Scientist: The target is the ATP synthase epsilon chain from Hyphomicrobiales: MATFKFELVSPERILFSGEVVSVIVPSIEGEMTVLAGHAPLVATLKTGIVFVQTTGNNGKEFFVNGGLVEINAASTTILAEQGRFLEDVNAAVLDQEILSAETKLTGSQDEDEKKRLHDTLVQLREFKHVFEGRKAA

The starting design is a 91-residue minibinder: SLRRKLFSAAIRYALELHKAAKEGDKEKLLDAFNDFIDLMKEAKKKGINKELIKFILENVRSIEDYLFKQMGFGDEELEKLRKKVKELLKQ

Folding the sequences together gives this model.
Amino acid sequence: MATFKFELVSPERILFSGEVVSVIVPSIEGEMTVLAGHAPLVATLKTGIVFVQTTGNNGKEFFVNGGLVEINAASTTILAEQGRFLEDVNAAVLDQEILSAETKLTGSQDEDEKKRLHDTLVQLREFKHVFEGRKAA
Amino acid sequence: SLRRKLFSAAIRYALELHKAAKEGDKEKLLDAFNDFIDLMKEAKKKGINKELIKFILENVRSIEDYLFKQMGFGDEELEKLRKKVKELLKQ
């Protein structure tokens, strides 16, 4: 199975770096699957799950909130404003992300920042709703 | 931390470039680039480590190249942008 280099980078650390078979990313224009040989592009990510499949027949899942994916001939890279292993996400973590964005929105005097934070809040609340339904199922 | 804030600013900058490119707005693309360079100059003046600034600029370089080329900037125009980055990293 053909592989490609994938990295998931956040401001605090590199969450993943290695050879992978596929990556599914939550693009704002729709979920997309990245395979070896995918055409070059840059896309904005919505709040959601990045699914990484390695050669070991095991998947890894990451929560991302804000960021973008870049695909080029050398690699695929996600630059995430916030990123965590999905196993470390729970209602409290999501509530803290929501509270943080709400606090920044309330304190902001920059109209572009306000719009971005509002969009982030919509995405976070939607993700939390789906996430809680996923666990109940 | 200041490292986290600078890297977050780099991600927001890359998102701004992407938006400008999707809107077909060359002036907005250049403004975002120049604003980000000014931010990195201020970080350098405030004593932020030059290697961290270089690391940040390198993390956005391929995205910049892709989006500027998509907008029709040629190799000579891109070299002018790279020259600004080189001048920033001088010393």
């Amino acid at each position: 199975m053909a592989t490609f280099k994938f990295e998931l980078v956040s401001p605090e650390r590199i969450l993943f770096s290695g050879e992978v078979v596929s990556v599914i990313v939550p693009s704002i224009e729709g979920e997309m699957t990245v395979l070896a040989g995918h055409a070059p592009l840059v896309a904005t990510l919505k709040t959601g799950i990045v699914f990484v499949q390695t050669t070991g027949n095991n998947g890894k899942e990451f929560f991302v909130n804000g960021g973008l994916v870049e695909i080029n001939a050398a690699s695929t890279t996600i630059l995430a404003e916030q990123g965590r292993f999905l196993e470390d996400v729970n209602a409290a973590v999501l509530d803290q992300e929501i509270l943080s964005a709400e606090t920044k929105l309330t304190g902001s005097q920059d109209e572009d920042e306000k719009k971005r934070l509002h969009d982030t809040l919509v995405q976070l609340r939607e993700f939390k709703h789906v996430f809680e339904g996923r666990k109940a199922a | 931390s200041l490292r986290r804030k600078l890297f977050s600013a780099a991600i927001r900058y890359a998102l701004e470039l992407h938006k400008a490119a999707k809107e077909g707005d060359k002036e907005k693309l250049l403004d975002a680039f120049n604003d980000f360079i000014d931010l990195m100059k201020e970080a350098k003046k405030k004593g932020i480590n030059k290697e961290l600034i270089k690391f940040i600029l390198e993390n956005v370089r391929s995205i910049e190249d892709y989006l500027f080329k998509q907008m029709g900037f040629g190799d000579e125009e891109l070299e002018k942008l790279r020259k600004k980055v080189k001048e920033l990293l001088k010393q």

Colleague: All structures and outcomes here come from comparing computed predictions, and none is measured.

Scientist: Binder R12, on helix 1, sits near the like charge of target R116. What would you anticipate from R12N?

Colleague: Essentially no change in predicted binding, so the start remains the running best. The asparagine hydrogen-bonds to target R116, but binder E16 now lies near the like-charged target D110, which may offset any benefit.

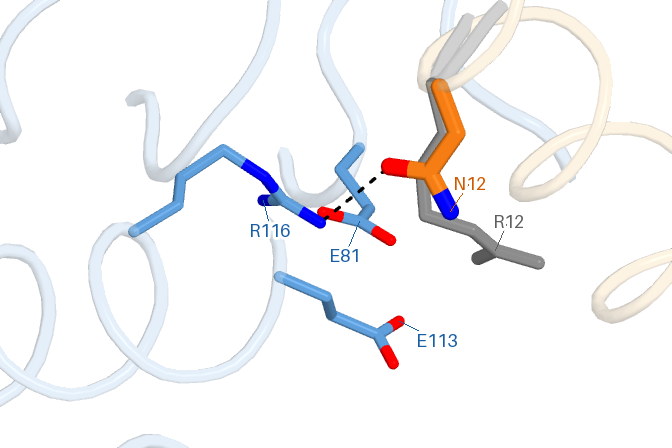
R12N near target E81, E113 and R116, with the old side chain gray, the new one orange and target residues blue. The close-ups each come from a single predicted structure, whose polar contacts are dashed; the text counts only contacts that most of the models share.

Scientist: On helix 1, binder F7 rests on target V9, S10 and P11, while binder A14 and L15 meet target L68, with L15 also reaching target G67. True or false: F7R+A14L+L15Y weakens predicted binding.

Colleague: True, and the binder cannot be placed reliably. A charge on a nonpolar patch or crowding around target L68 could be responsible, but this step doesn't separate them.

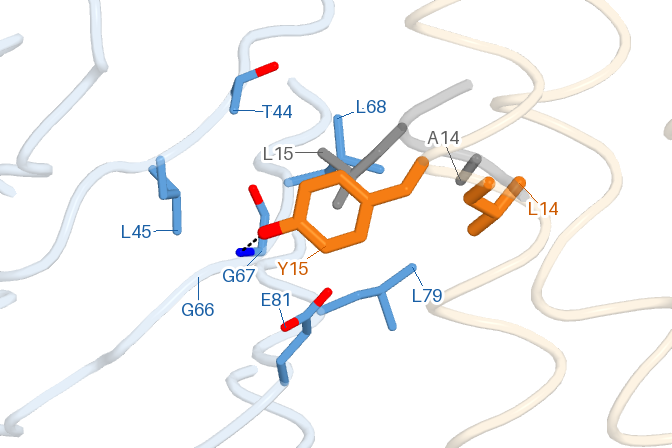
L15Y and A14L near target T44, G67, L68 and L79.

Scientist: On helix 3, binder I63 touches target L68 and E70, and binder Y66 covers target P40, L41 and V42. Would changing both along with F7, as F7E+I63K+Y66M, help or hurt?

Colleague: Hurt badly, by prediction, with no dependable docking position. Putting charges in place of hydrophobic contact residues is probably costly, though no single swap can be blamed.

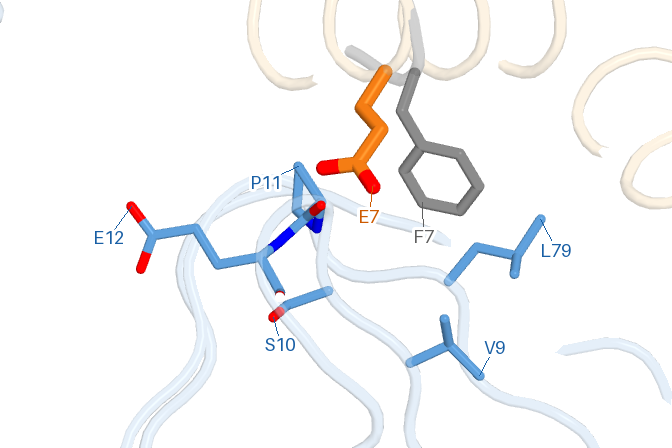
F7E overlaid on the earlier pose, beside target V9, S10, P11 and L79.

Scientist: Binder S62, on helix 3, hydrogen-bonds to target E70. Does S62D disrupt the association?

Colleague: No, modelled association is about the same, and serine stays. The aspartate faces the like charge of target E70, but binder I11 and I63 gain contacts with target A80 and L79 respectively, perhaps compensating.

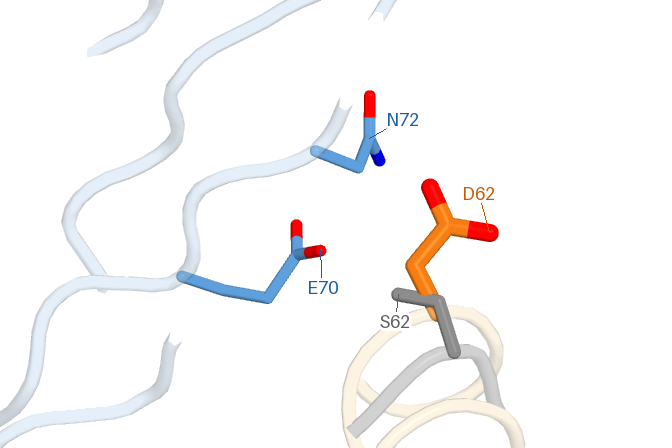
S62D beside target E70 and N72.

Scientist: Back at binder R12, near target R116, is R12A a favourable swap?

Colleague: Neutral in the predictions, so it isn't kept. Alanine makes no lasting target contact, and binder I63 leaves target L68. Together with R12N, this suggests that position 12 contributes little.

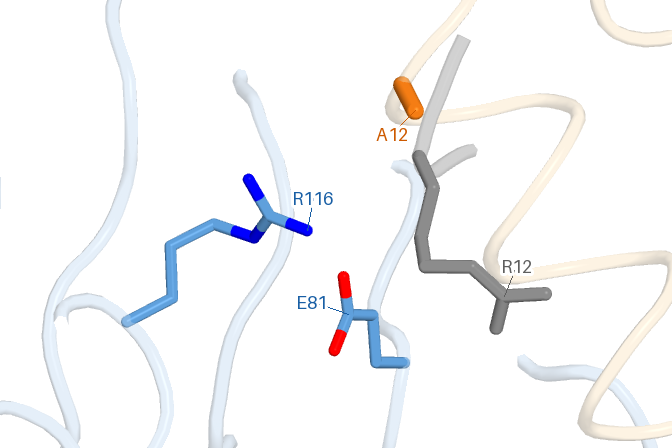
R12A near target E81 and R116.

Scientist: What would you expect if binder S62, the partner of target E70, became lysine through S62K?

Colleague: A predicted improvement, and it becomes the running best. The lysine lies against target E70 and hydrogen-bonds to target S75. Binder N59 and I63 now reach target L79, though I63 leaves target L68. A long, positive side chain plausibly suits this acidic, polar spot.

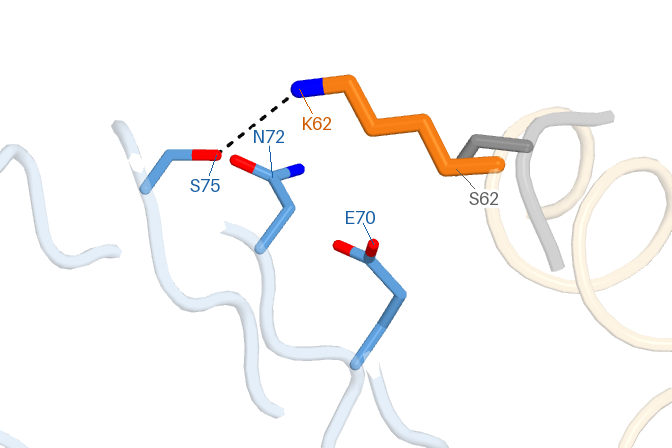
S62K with target E70, N72 and S75.

Scientist: Binder L15 now touches target T44 and L68. True or false: L15M weakens predicted binding.

Colleague: False; it hardly shifts, and leucine stays. Methionine meets target G67, L68 and E81, so one medium-sized hydrophobic side chain seems able to stand in for another.

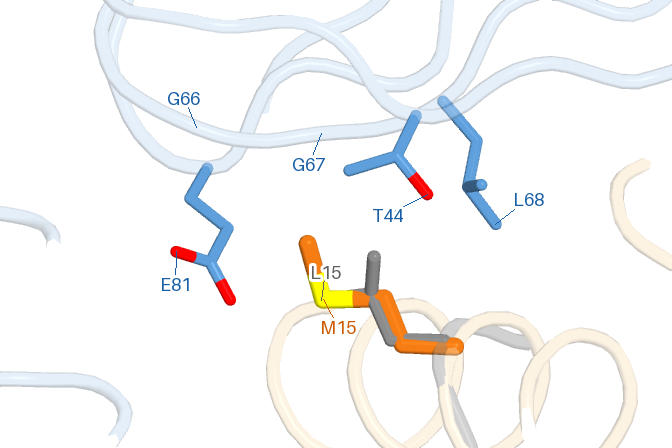
L15M among target T44, G67, L68 and E81.

Scientist: On helix 1, binder I11 nestles against target P11, L79 and E81. Binder H18 touches target V42, A43 and L68, and hydrogen-bonds to target T44 and the V42 backbone. Binder Y66 still covers target P40 to V42. Would I11K+H18V+Y66I help or hurt?

Colleague: The prediction is that it hurts greatly, and the binder's placement becomes uncertain. The added charge or the loss of either ring might spoil the fit.

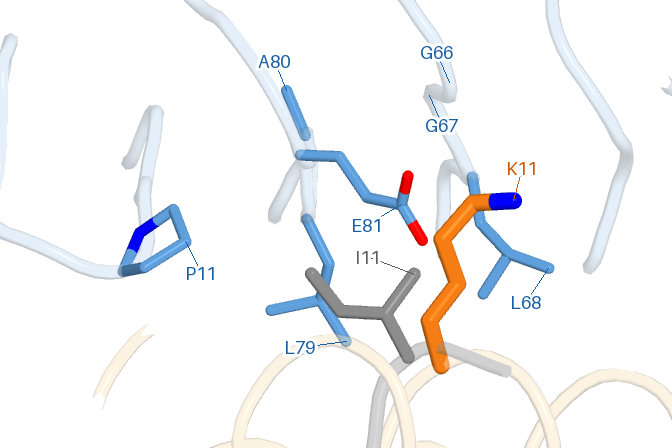
The I11K part of this step, near target P11, L68, L79 and E81.

Scientist: Does I11K alone, at that contact with target P11, L79 and E81, disrupt the association?

Colleague: Yes, severely in the prediction, again without a reliable arrangement. This swap is enough for a large loss by itself. Despite the nearby target E81, the site appears to need a nonpolar side chain, probably because burying a charge is costly.

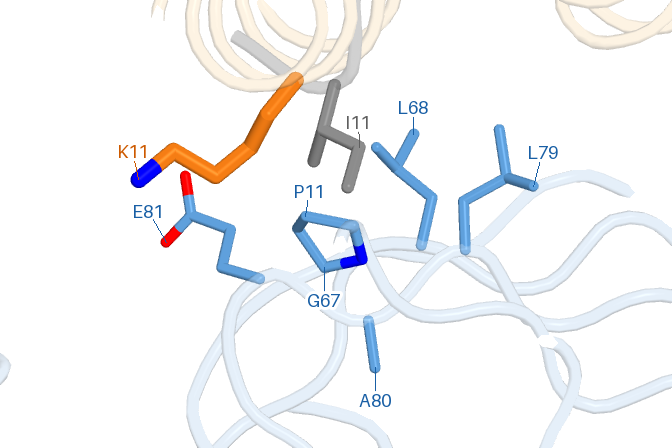
I11K overlaid on the earlier pose, among target P11, L68, L79 and E81.

Scientist: Binder R4, early in helix 1, leans on target P11 and E12. Is R4M favourable for binding?

Colleague: No, it is predicted to be highly unfavourable. The binder docks differently, with the methionine on target P40 and V42. Arginine near the acidic target E12 may help set the orientation.

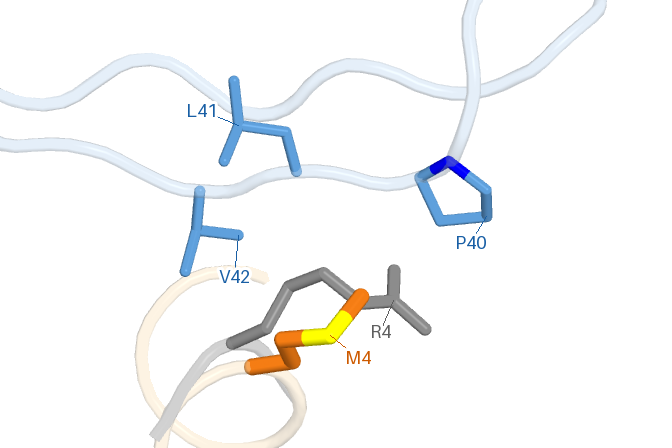
R4M near target P40, L41 and V42, with the old binder overlaid on the new pose.

Scientist: Binder F7 contacts target V9, S10, P11 and L79; binder A14 touches target L68; and binder I63 meets target V42, E70 and L79. What do you anticipate from F7A+A14Q+I63V?

Colleague: A steep decline in computed binding, with no trustworthy placement. Shrinking positions 7 and 63 may leave gaps, and glutamine may crowd target L68, but their shares are unknown.

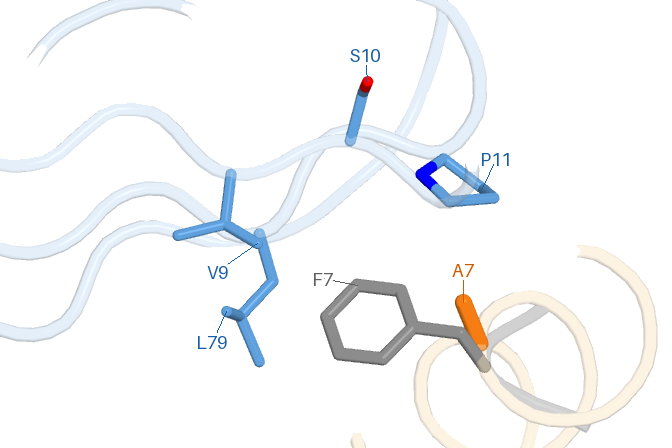
F7A overlaid on the earlier pose, beside target V9, S10, P11 and L79.

Scientist: Binder R12 grazes target E81 and R116, binder H18 hydrogen-bonds to target V42 and T44, and binder Y66 covers target P40 to V42. True or false: R12K+H18L+Y66F weakens predicted binding.

Colleague: False, it is predicted to strengthen, and all three swaps join the running best. Binder K12 only brushes target E113 and R116, binder L18 sits on target V42 and A43, and binder F66 keeps the tyrosine's contacts. The patch around target V42 may prefer nonpolar partners even at the price of hydrogen bonds, though no swap can be credited alone.

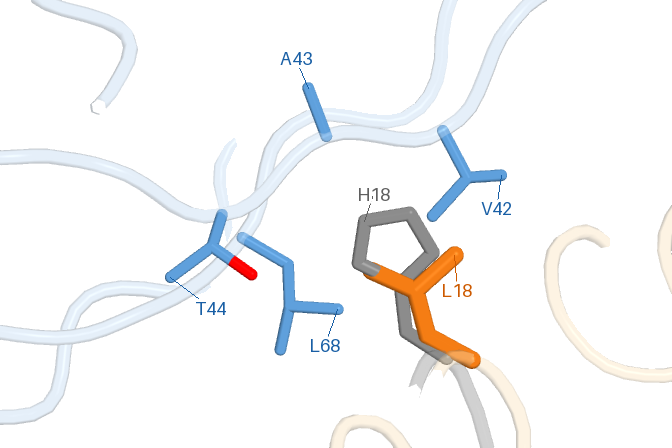
H18L beside target V42, A43, T44 and L68.

Scientist: Binder N59, on helix 3, touches target V9 and L79. Would N59L help or hurt?

Colleague: Help, according to the prediction, making this the running best. The leucine rests on target L79, and binder I11 gains target G67, although some contacts go, including binder R4's hydrogen bond to target Q82. Leucine likely matches this greasy surface better than a polar amide does.

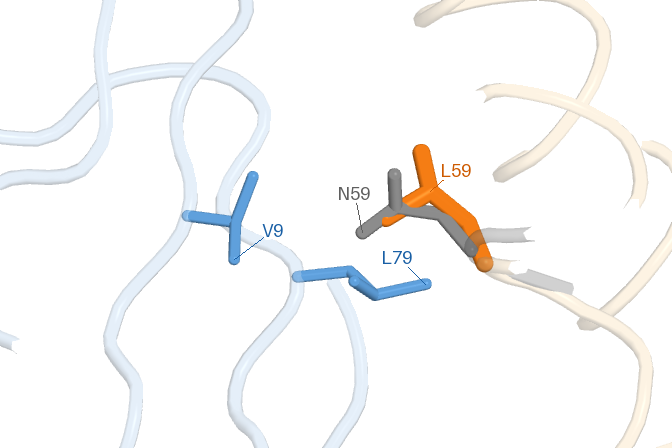
N59L beside target V9 and L79.

Scientist: Binder R61, also on helix 3, has no persistent contact with the target. Does R61M disrupt the association?

Colleague: Yes, modelled association weakens. Methionine doesn't engage the target either. Binder A14 and L15 lose target L68, while binder K28 gains salt bridges to target D110 and D112. The effect looks indirect, and contacts at position 61 don't explain it.

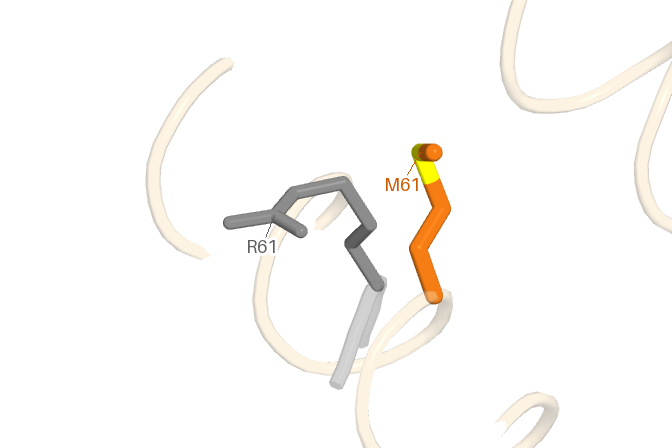
R61M, with no target residue near enough to draw.

Scientist: Binder F55 skims target V9, while binder I53 on the same helix and K90 on helix 4 have no regular target partner. Is I53V+F55I+K90N favourable?

Colleague: No, it is computed to be unfavourable. Binder I55 reaches target E7, V9 and I14, but binder S8, I11 and A14 lose target E81, G67 and L68 respectively. New contacts on helix 3 may come at the expense of helix 1, though the swap responsible is unclear.

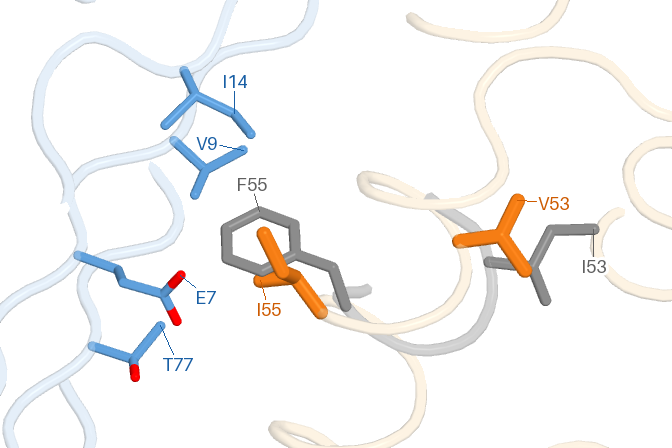
F55I and I53V near target E7, V9 and I14, with the old binder overlaid on the new pose.

Scientist: In the running best, binder R4 touches target P11 and forms a salt bridge with target E12. What would you expect from R4H?

Colleague: A large decline in predicted binding. Histidine keeps target P11, but the salt bridge goes, as do binder S8's hydrogen bond to target E81 and binder I63's contact with target V42. As with methionine, arginine's reach and charge are probably missed.

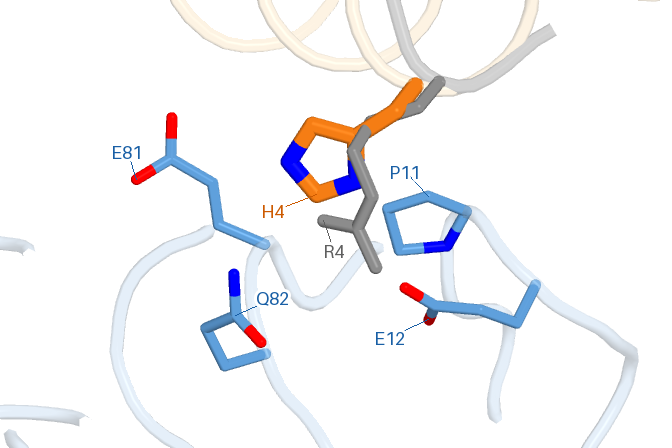
R4H near target P11, E12, E81 and Q82.

Scientist: Binder R4 pairs with target E12, binder I11 meets target G67, L79 and E81, and binder F66 covers target P40 to V42. True or false: R4K+I11D+F66I weakens predicted binding.

Colleague: True, by a wide margin, and no convincing complex emerges. Aspartate beside target L79 and E81 is a suspect, given how lysine fared at position 11, but the other swaps may contribute.

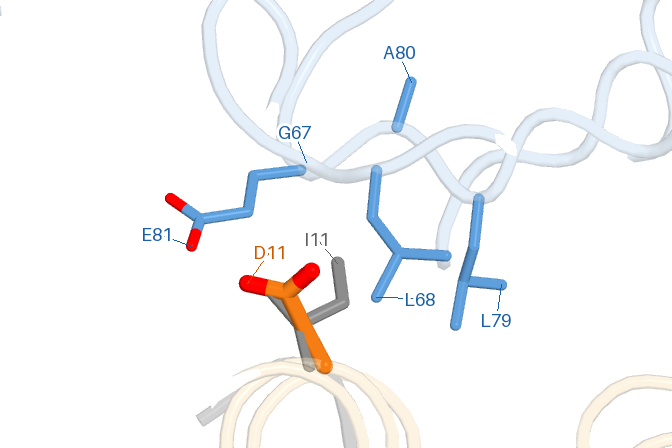
I11D among target G67, L68, L79 and E81.

Scientist: Binder L59 touches target L79, binder I63 meets target V42 and E70, and binder F66 lies over target P40 to V42. Would L59N+I63V+F66Y help or hurt?

Colleague: It is predicted to hurt. Binder N59 and Y66 keep those partners, while binder V63 retains only target E70. Undoing the earlier gain at position 59 plausibly matters, and the shorter valine may too.

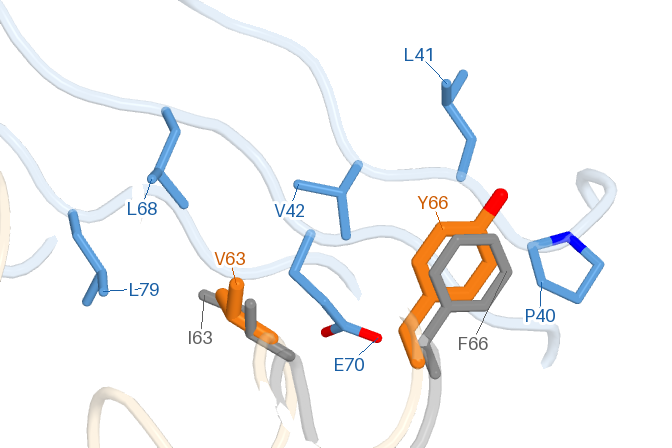
F66Y and I63V near target P40, L41, V42 and E70.

Scientist: Which design comes out best overall?

Colleague: The one carrying R12K+H18L+N59L+S62K+Y66F, predicted to bind far better than the start and with a confidently modelled interface: SLRRKLFSAAIKYALELLKAAKEGDKEKLLDAFNDFIDLMKEAKKKGINKELIKFILELVRKIEDFLFKQMGFGDEELEKLRKKVKELLKQ

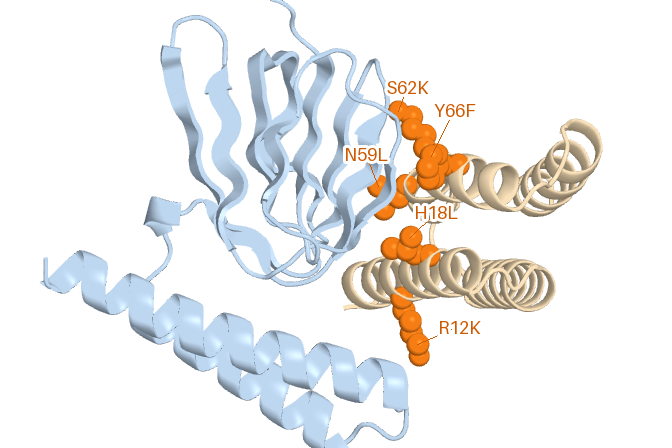
The final complex, with the target pale blue, the binder pale orange and side chains that differ from the start as orange spheres.

Scientist: What does this target want from a binder?

Colleague: The predictions favour a hydrophobic face on helices 1 and 3, laid over the target's strands. Binder F7, I11 and L59 cover the area around target V9, P11 and L79. A small binder A14, with leucine or methionine at 15, meets target L68. Binder L18, I63 and an aromatic F66 surround target V42. The evidence for positions 7, 14, 18, 63 and 66 comes only from combined swaps.

At the edges, they favour long, positive side chains: binder R4 by target E12, and binder K62 by target E70 and S75. Binder position 12 appears tolerant. They disfavour charge in the hydrophobic face, most clearly at 11, and methionine or histidine at 4. Even binder R61, outside the interface, fares better than methionine, so a lack of contact doesn't make a position safe to change.